The binder covered a patch of an HPr family phosphocarrier protein from Atopobiaceae, made up of short helical stretches and the loops beside them. On this surface, exposed methionine, isoleucine and alanine side chains lay among polar and charged residues.

Target sequence: MYSETVTVVNPAGLHARPAALLATKANEYGCAVRIKNVTKGGDAKDAKSMIAVMTAQVSLGNEVEVSAEGDAERRAVEALVAFIASGCGE

The starting design was a 73-residue minibinder with three helices: SNFFEELAEFARKMGLSDEQIKKAEKAAIREVEEEEERARRRGGDRAAWDREFDERFFRKMIKKLKRAAKRRQ

Here is the predicted structure of the unmutated complex.
């Protein structure tokens, strides 16, 4: 398992559009990928499901922990952290 | 309102697999994006479309999840 944290920069947080783009990016990897709102707490969510991501209620400035377990776990986490840091394609 | 908690609850009640839900999500997003592009080409109010993205996505998701649940029978 590999994990990193990153701060969300989207003004409306991980609302539907950035959550959808994040889930699409996560689905490019075969390993298990999860995201946890470190700022608000709660359980890690399946990063490959837009709905699950949105239940984490991630707001602007929240820190999230991206974790992956399986083949290419480090590459998956590094790619997703970079994607989140850039605003999830917004 | 919290559309996304409603979607999560609805999907749980329908007994859909994560794969079925992810497939529906991808299709719904694609459809909303296509509608936004068409509206953009017609000179529509871009800001209104941005504000309503979540609601349009929610409506499409509900329809897709209902169809998927029917096919399980």
């Amino acid at each position: 398992m590999y994990s990193e944290t990153v701060t969300v920069v989207n003004p409306a947080g991980l609302h539907a559009r950035p959550a959808a783009l994040l889930a699409t990016k996560a689905n490019e990897y075969g390993c298990a990928v999860r995201i946890k709102n470190v700022t608000k707490g709660g359980d890690a969510k399946d990063a490959k499901s837009m709905i699950a991501v949105m239940t984490a209620q991630v707001s602007l400035g929240n820190e999230v922990e991206v974790s992956a377990e399986g083949d290419a776990e480090r590459r998956a986490v590094e790619a997703l952290v970079a994607f989140i840091a850039s605003g999830c394609g917004e | 309102s919290n559309f996304f908690e409603e979607l999560a609850e609805f999907a749980r009640k329908m007994g859909l697999s994560d794969e079925q839900i992810k497939k529906a999500e991808k299709a719904a997003i694609r459809e909303v994006e296509e509608e936004e592009e068409r509206a953009r080409r017609r000179g529509g109010d871009r800001a209104a479309w941005d504000r309503e993205f979540d609601e349009r996505f929610f409506r499409k998701m509900i329809k897709k999840l209902k169809r998927a649940a029917k096919r399980r029978q």

All structures and effects described here came from computation, and none was measured in an experiment. Each variant was built on the best design up to that point, called the template, and compared with it.

At the start, the binder's F4 lay against target M54, and its L7, E25, I29 and F57 gathered around target M50, I51 and A20. Binder F53 and D54 rested on target A16, while E36 and D50 formed salt bridges with target R17.

F57V, in the binder's third helix, was expected to help. The phenylalanine had packed against target M50, which the smaller valine only grazed. Elsewhere, binder F4 gained contact with target M50 and I51 and binder F53 reached target A20, although L7 lost I51. Removing the bulky ring may have let its neighbours settle closer to the target. This variant became the template.

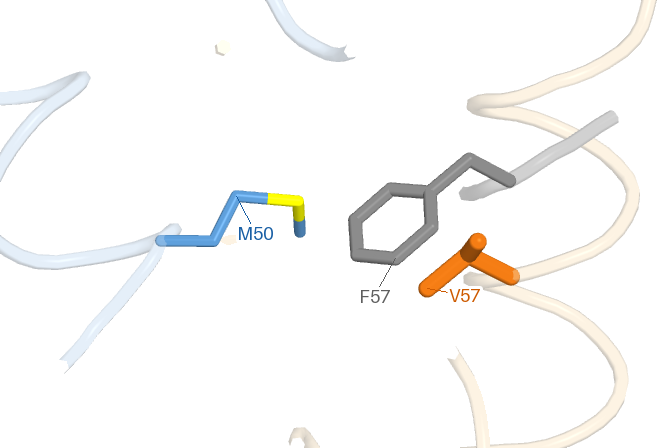
F57V beside target M50, with the old side chain in gray, the new one in orange and target residues in blue. In every panel, a dashed line is a polar contact in that particular model; the text counts only contacts that most of the models share.

D50H, also in the third helix, was expected to hurt badly. The aspartate had formed a salt bridge with target R17, and with histidine the binder could no longer be placed on the target with confidence. A mostly neutral histidine is a poor substitute for a carboxylate next to arginine, and this template may have depended on that pairing. D50 stayed.

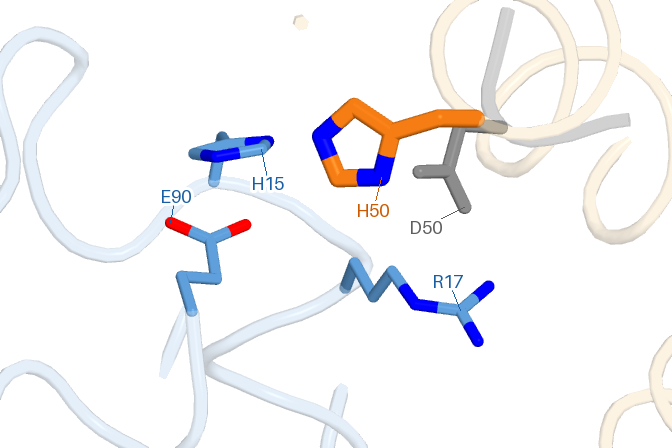
D50H with target H15, R17 and E90.

Together, F4M, E5A and E25F were expected to do great harm. In the first helix, F4 had packed on target M50 and I51, and E5 on target T55. In the second, E25 had hydrogen-bonded to target S49 and to the backbone of M50 and I51. No reliable complex emerged, so the damage could not be assigned to any one change, and all three were dropped.

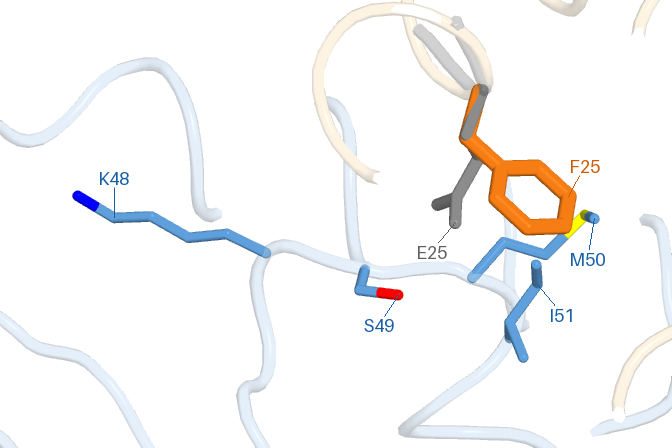
E25F near target K48, S49, M50 and I51, with the variant laid onto the earlier design's pose.

E5D alone was also expected to hurt severely. The glutamate had rested against target T55, and the aspartate variant had no dependable binding mode. Aspartate keeps the charge but is shorter and less favourable in a helix. Either difference could have mattered, though so modest a contact hardly explained so large an effect. The template kept E5.

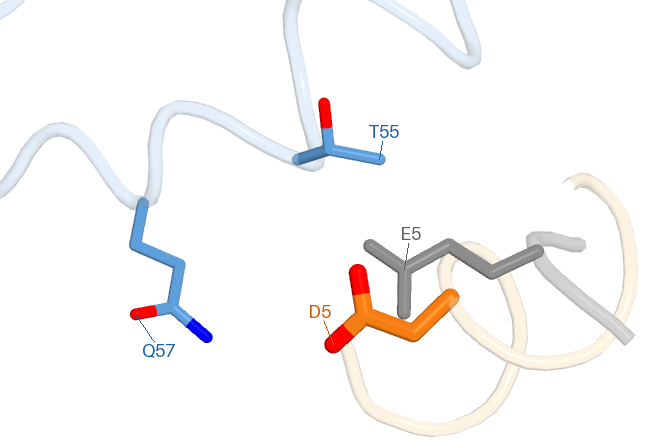
E5D with target T55 and Q57.

M61L, in the third helix, was expected to help. Leucine packed on target I51 just as methionine had, but new contacts appeared nearby. Binder D54 formed hydrogen bonds to target H15 and the backbone of A16, and binder V57 now packed against target M50. The branched, less flexible leucine may have seated this helix better. It was carried forward.

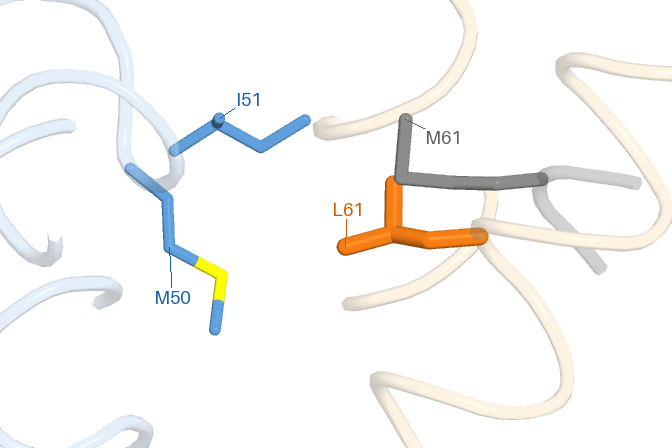
M61L next to target M50 and I51.

The pair I29M and D54A was expected to hurt greatly. Binder I29 had covered target A20 and M50, and D54 had supplied the new hydrogen bonds to target H15 and A16. The variant's position on the target was uncertain. Alanine cannot make those side-chain bonds, which made it a plausible cause, but the two changes were not separated here. Neither was kept.

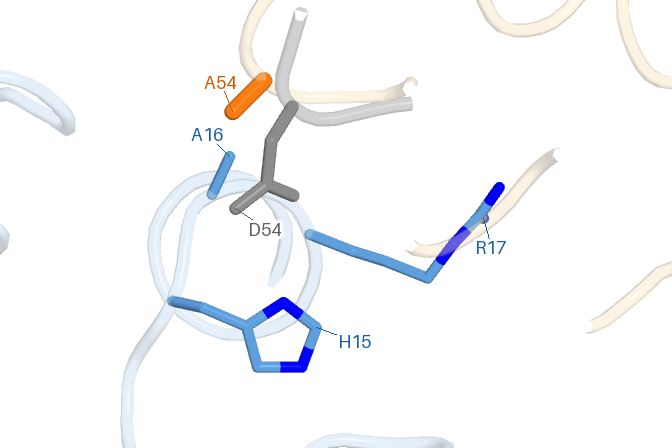
D54A with target H15, A16 and R17.

On the template containing L61, D50H was expected to hurt. The salt bridge to target R17 disappeared, the histidine found no lasting partner, and binder F53 lost its contact with target A20. The penalty was smaller than before, perhaps because the hydrogen bonds from D54 now helped hold the same helix. The aspartate was again retained.

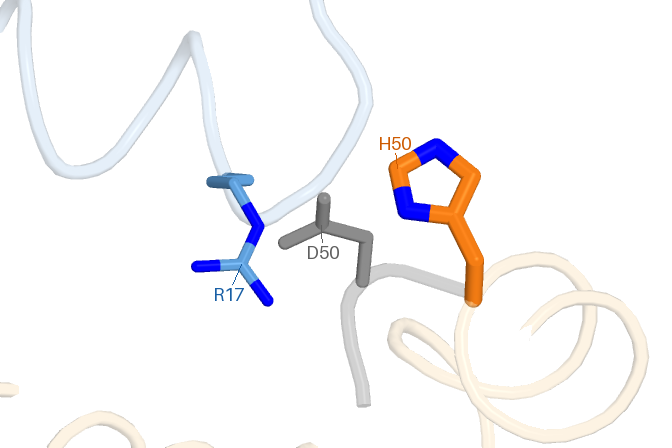
D50H beside target R17.

F4W, in the first helix, was expected to help. In this template the phenylalanine touched target M50 and M54, and tryptophan kept both while adding I51. Its broader ring probably covered more of this hydrophobic cluster. W4 entered the template.

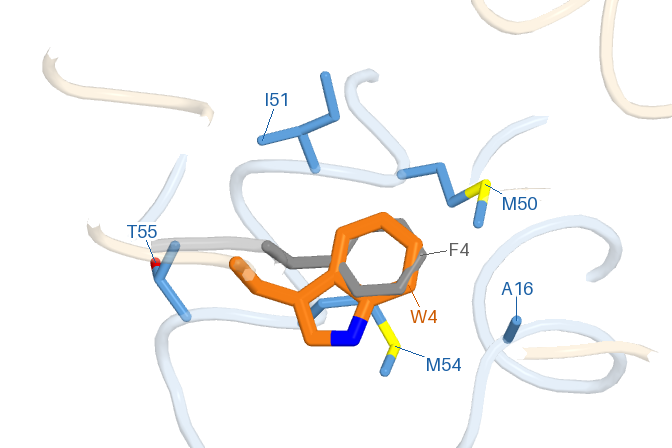
F4W with target A16, M50, I51, M54 and T55.

K22Y, in the second helix, was expected to make little difference. Lysine had formed a salt bridge with target D46 and packed along target K48. Tyrosine replaced the bridge with a hydrogen bond to D46 and lay against both K48 and S49. The added packing seemed to offset the lost charge pair, and the template stayed as it was.

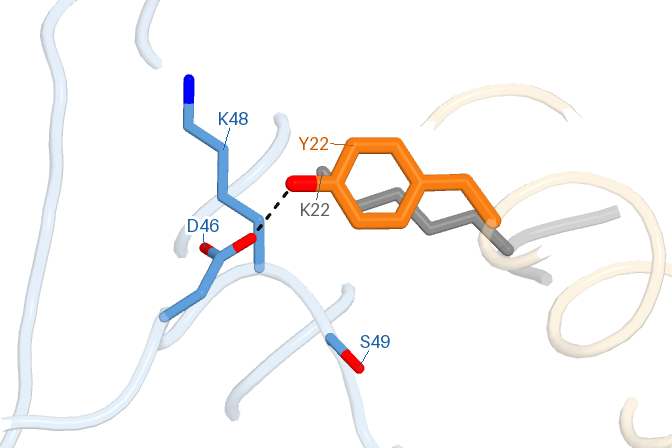
K22Y with target D46, K48 and S49.

A large setback was expected from combining W4M, E25M and D54S. These changes removed the ring on target M50, I51 and M54, the carboxylate bonded to target S49 and the adjoining backbone, and the carboxylate bonded to target H15 and A16. The modelled complex was too uncertain to show new contacts. With all three sites disturbed at once, no single change could be blamed, and the variant was set aside.

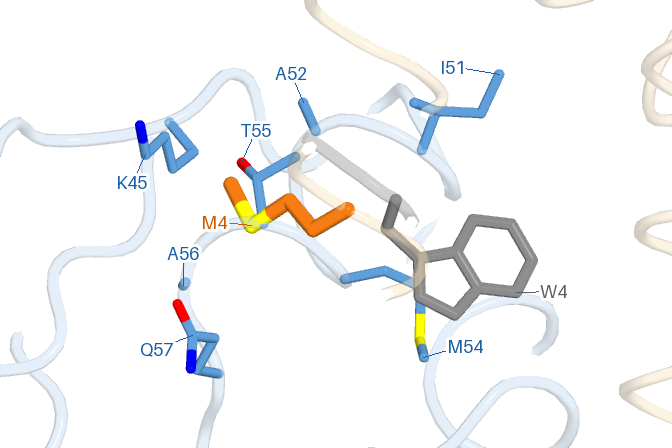
W4M with target K45, I51, A52, M54, T55, A56 and Q57, the variant being laid onto the earlier design's pose.

E25F by itself was expected to hurt badly. The phenylalanine packed against target A16, M50, I51 and M54, but the glutamate's hydrogen bonds were gone and the binder shifted. Binder I21 picked up target I51, and K22 and K26 picked up M50. Meanwhile, W4 lost M50 and I51, and K22 lost its bridge to target D46.

The glutamate probably fixed the binder's position by accepting hydrogen bonds from the serine and from backbone NH groups exposed at the start of a target helix. Hydrophobic contact apparently could not replace that role, and E25 remained.

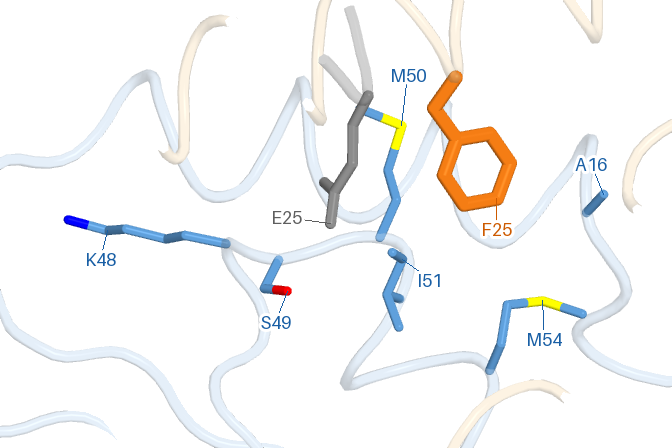
E25F with target A16, K48, S49, M50, I51 and M54.

K22L was expected to hurt. Leucine touched target S49 but gave up both the salt bridge to D46 and the packing on K48. Set beside the tyrosine result, this suggested that position 22 did not need a positive charge but benefited from a long side chain with a polar tip able to reach D46. The change was discarded.

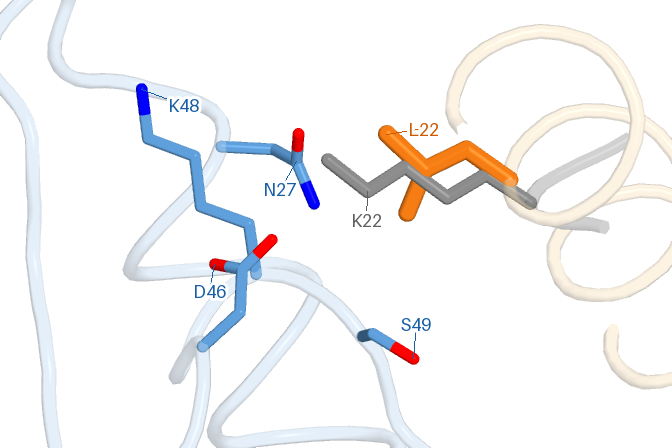
K22L with target N27, D46, K48 and S49.

K22Y combined with I29M was expected to help. Tyrosine again hydrogen-bonded to target D46 and packed on K48 and S49, while methionine covered target A20 and M50 as isoleucine had. In the third helix, V57 gained target A16 and L61 gained target M50.

Because K22Y alone had been neutral on the same template, the benefit probably came from the flexible methionine or from the pairing. The result also pointed to D54A as the likelier cause of the earlier loss with I29M. Both Y22 and M29 were adopted.

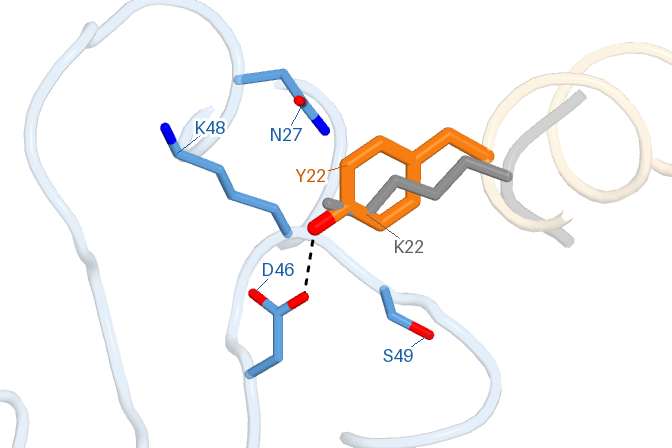
K22Y beside target N27, D46, K48 and S49.

E25T with M29F was expected to be very damaging. Threonine kept a contact with target M50 but none of the glutamate's hydrogen bonds. The phenylalanine held on to target A20 but left M50 for R17 and L21, and binder L61 also lost M50. The outcome fitted the importance of E25, although the ring at position 29 may have contributed. The template was unchanged.

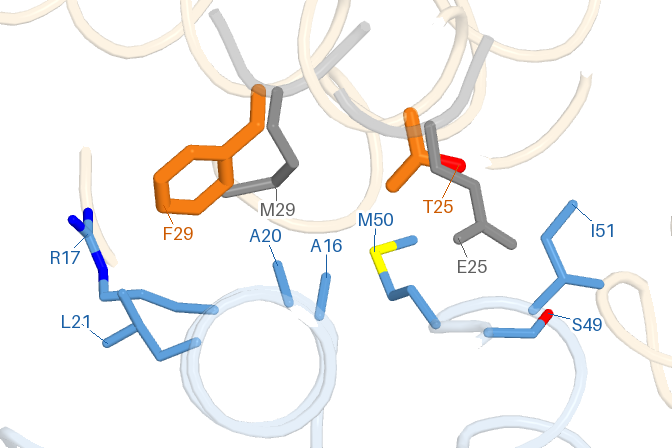
E25T and M29F with target A16, R17, A20, L21, S49, M50 and I51.

N2T, A8Y and K64F were jointly expected to help. In the binder's opening loop, N2 had only brushed target T55 and Q57, whereas threonine packed on Q57. In the first helix, A8 had scarcely reached target I51 and T55, whereas tyrosine lay against I51 and A52. Neither residue at position 64, in the third helix, made steady contact with the target.

Binder Y22 also gained packing on target D46, while W4 lost M50. Fuller coverage by Y8 and T2 was a reasonable explanation, but no change was tested separately. All three joined the template.

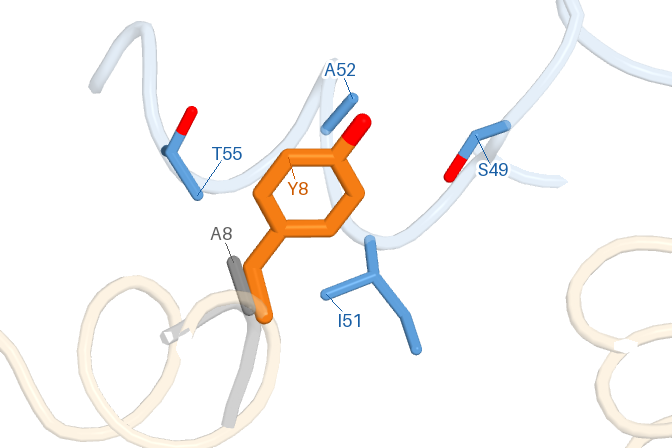
A8Y with target S49, I51, A52 and T55.

On this template, D50H was expected to have essentially no effect. The aspartate no longer held a steady contact with target R17, and the histidine made none either. The same change had been costly when it broke a salt bridge, so its effect seemed to depend on the surrounding interface. D50 was left in place.

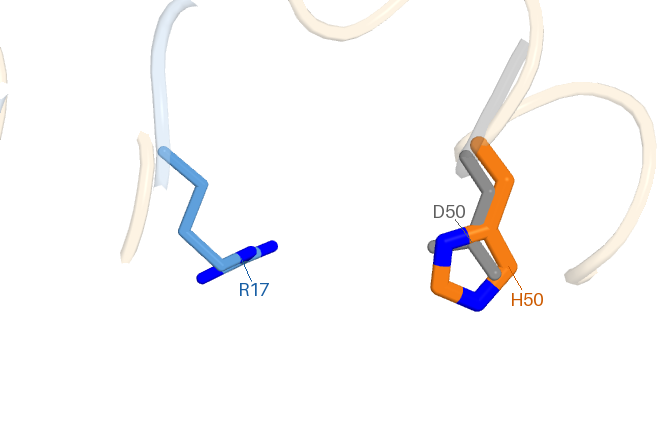
D50H near target R17.

The best design overall carried N2T, F4W, A8Y, K22Y, I29M, F57V, M61L and K64F. It was expected to bind far better than the starting design, and its interface was predicted with confidence.

Its sequence was: STFWEELYEFARKMGLSDEQIYKAEKAAMREVEEEEERARRRGGDRAAWDREFDERVFRKLIKFLKRAAKRRQ

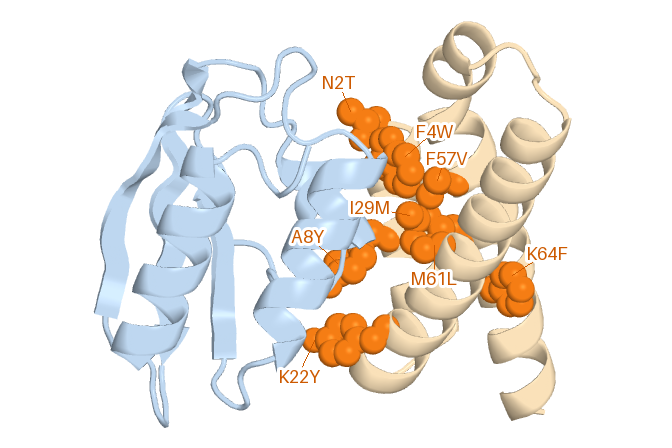
The whole final complex, with the target in pale blue, the binder in pale orange and the side chains that differ from the start as orange spheres.

The predictions favoured a binder that surrounded the target's hydrophobic M50, I51 and M54 and was held in position by polar contacts. Aromatic side chains suited binder positions 4 and 8, over target M54, I51 and A52, and F53 covered target A16 and R17. Around target M50, aliphatic side chains did well: methionine at 29, a small valine at 57 and leucine at 61.

The best-supported polar anchor was binder E25, bonded to target S49 and the backbone of M50 and I51. Binder D54, bonded to target H15 and A16, also appeared worth keeping, though it was never changed alone. Position 22 favoured lysine or tyrosine facing target D46. Target R17 was met by acidic residues, with E36 keeping its salt bridge and D50 mattering only in templates where it made one too.

The predictions argued against trading the carboxylate at 25 for hydrophobic bulk, shortening E5 to aspartate, or placing a purely nonpolar leucine at 22.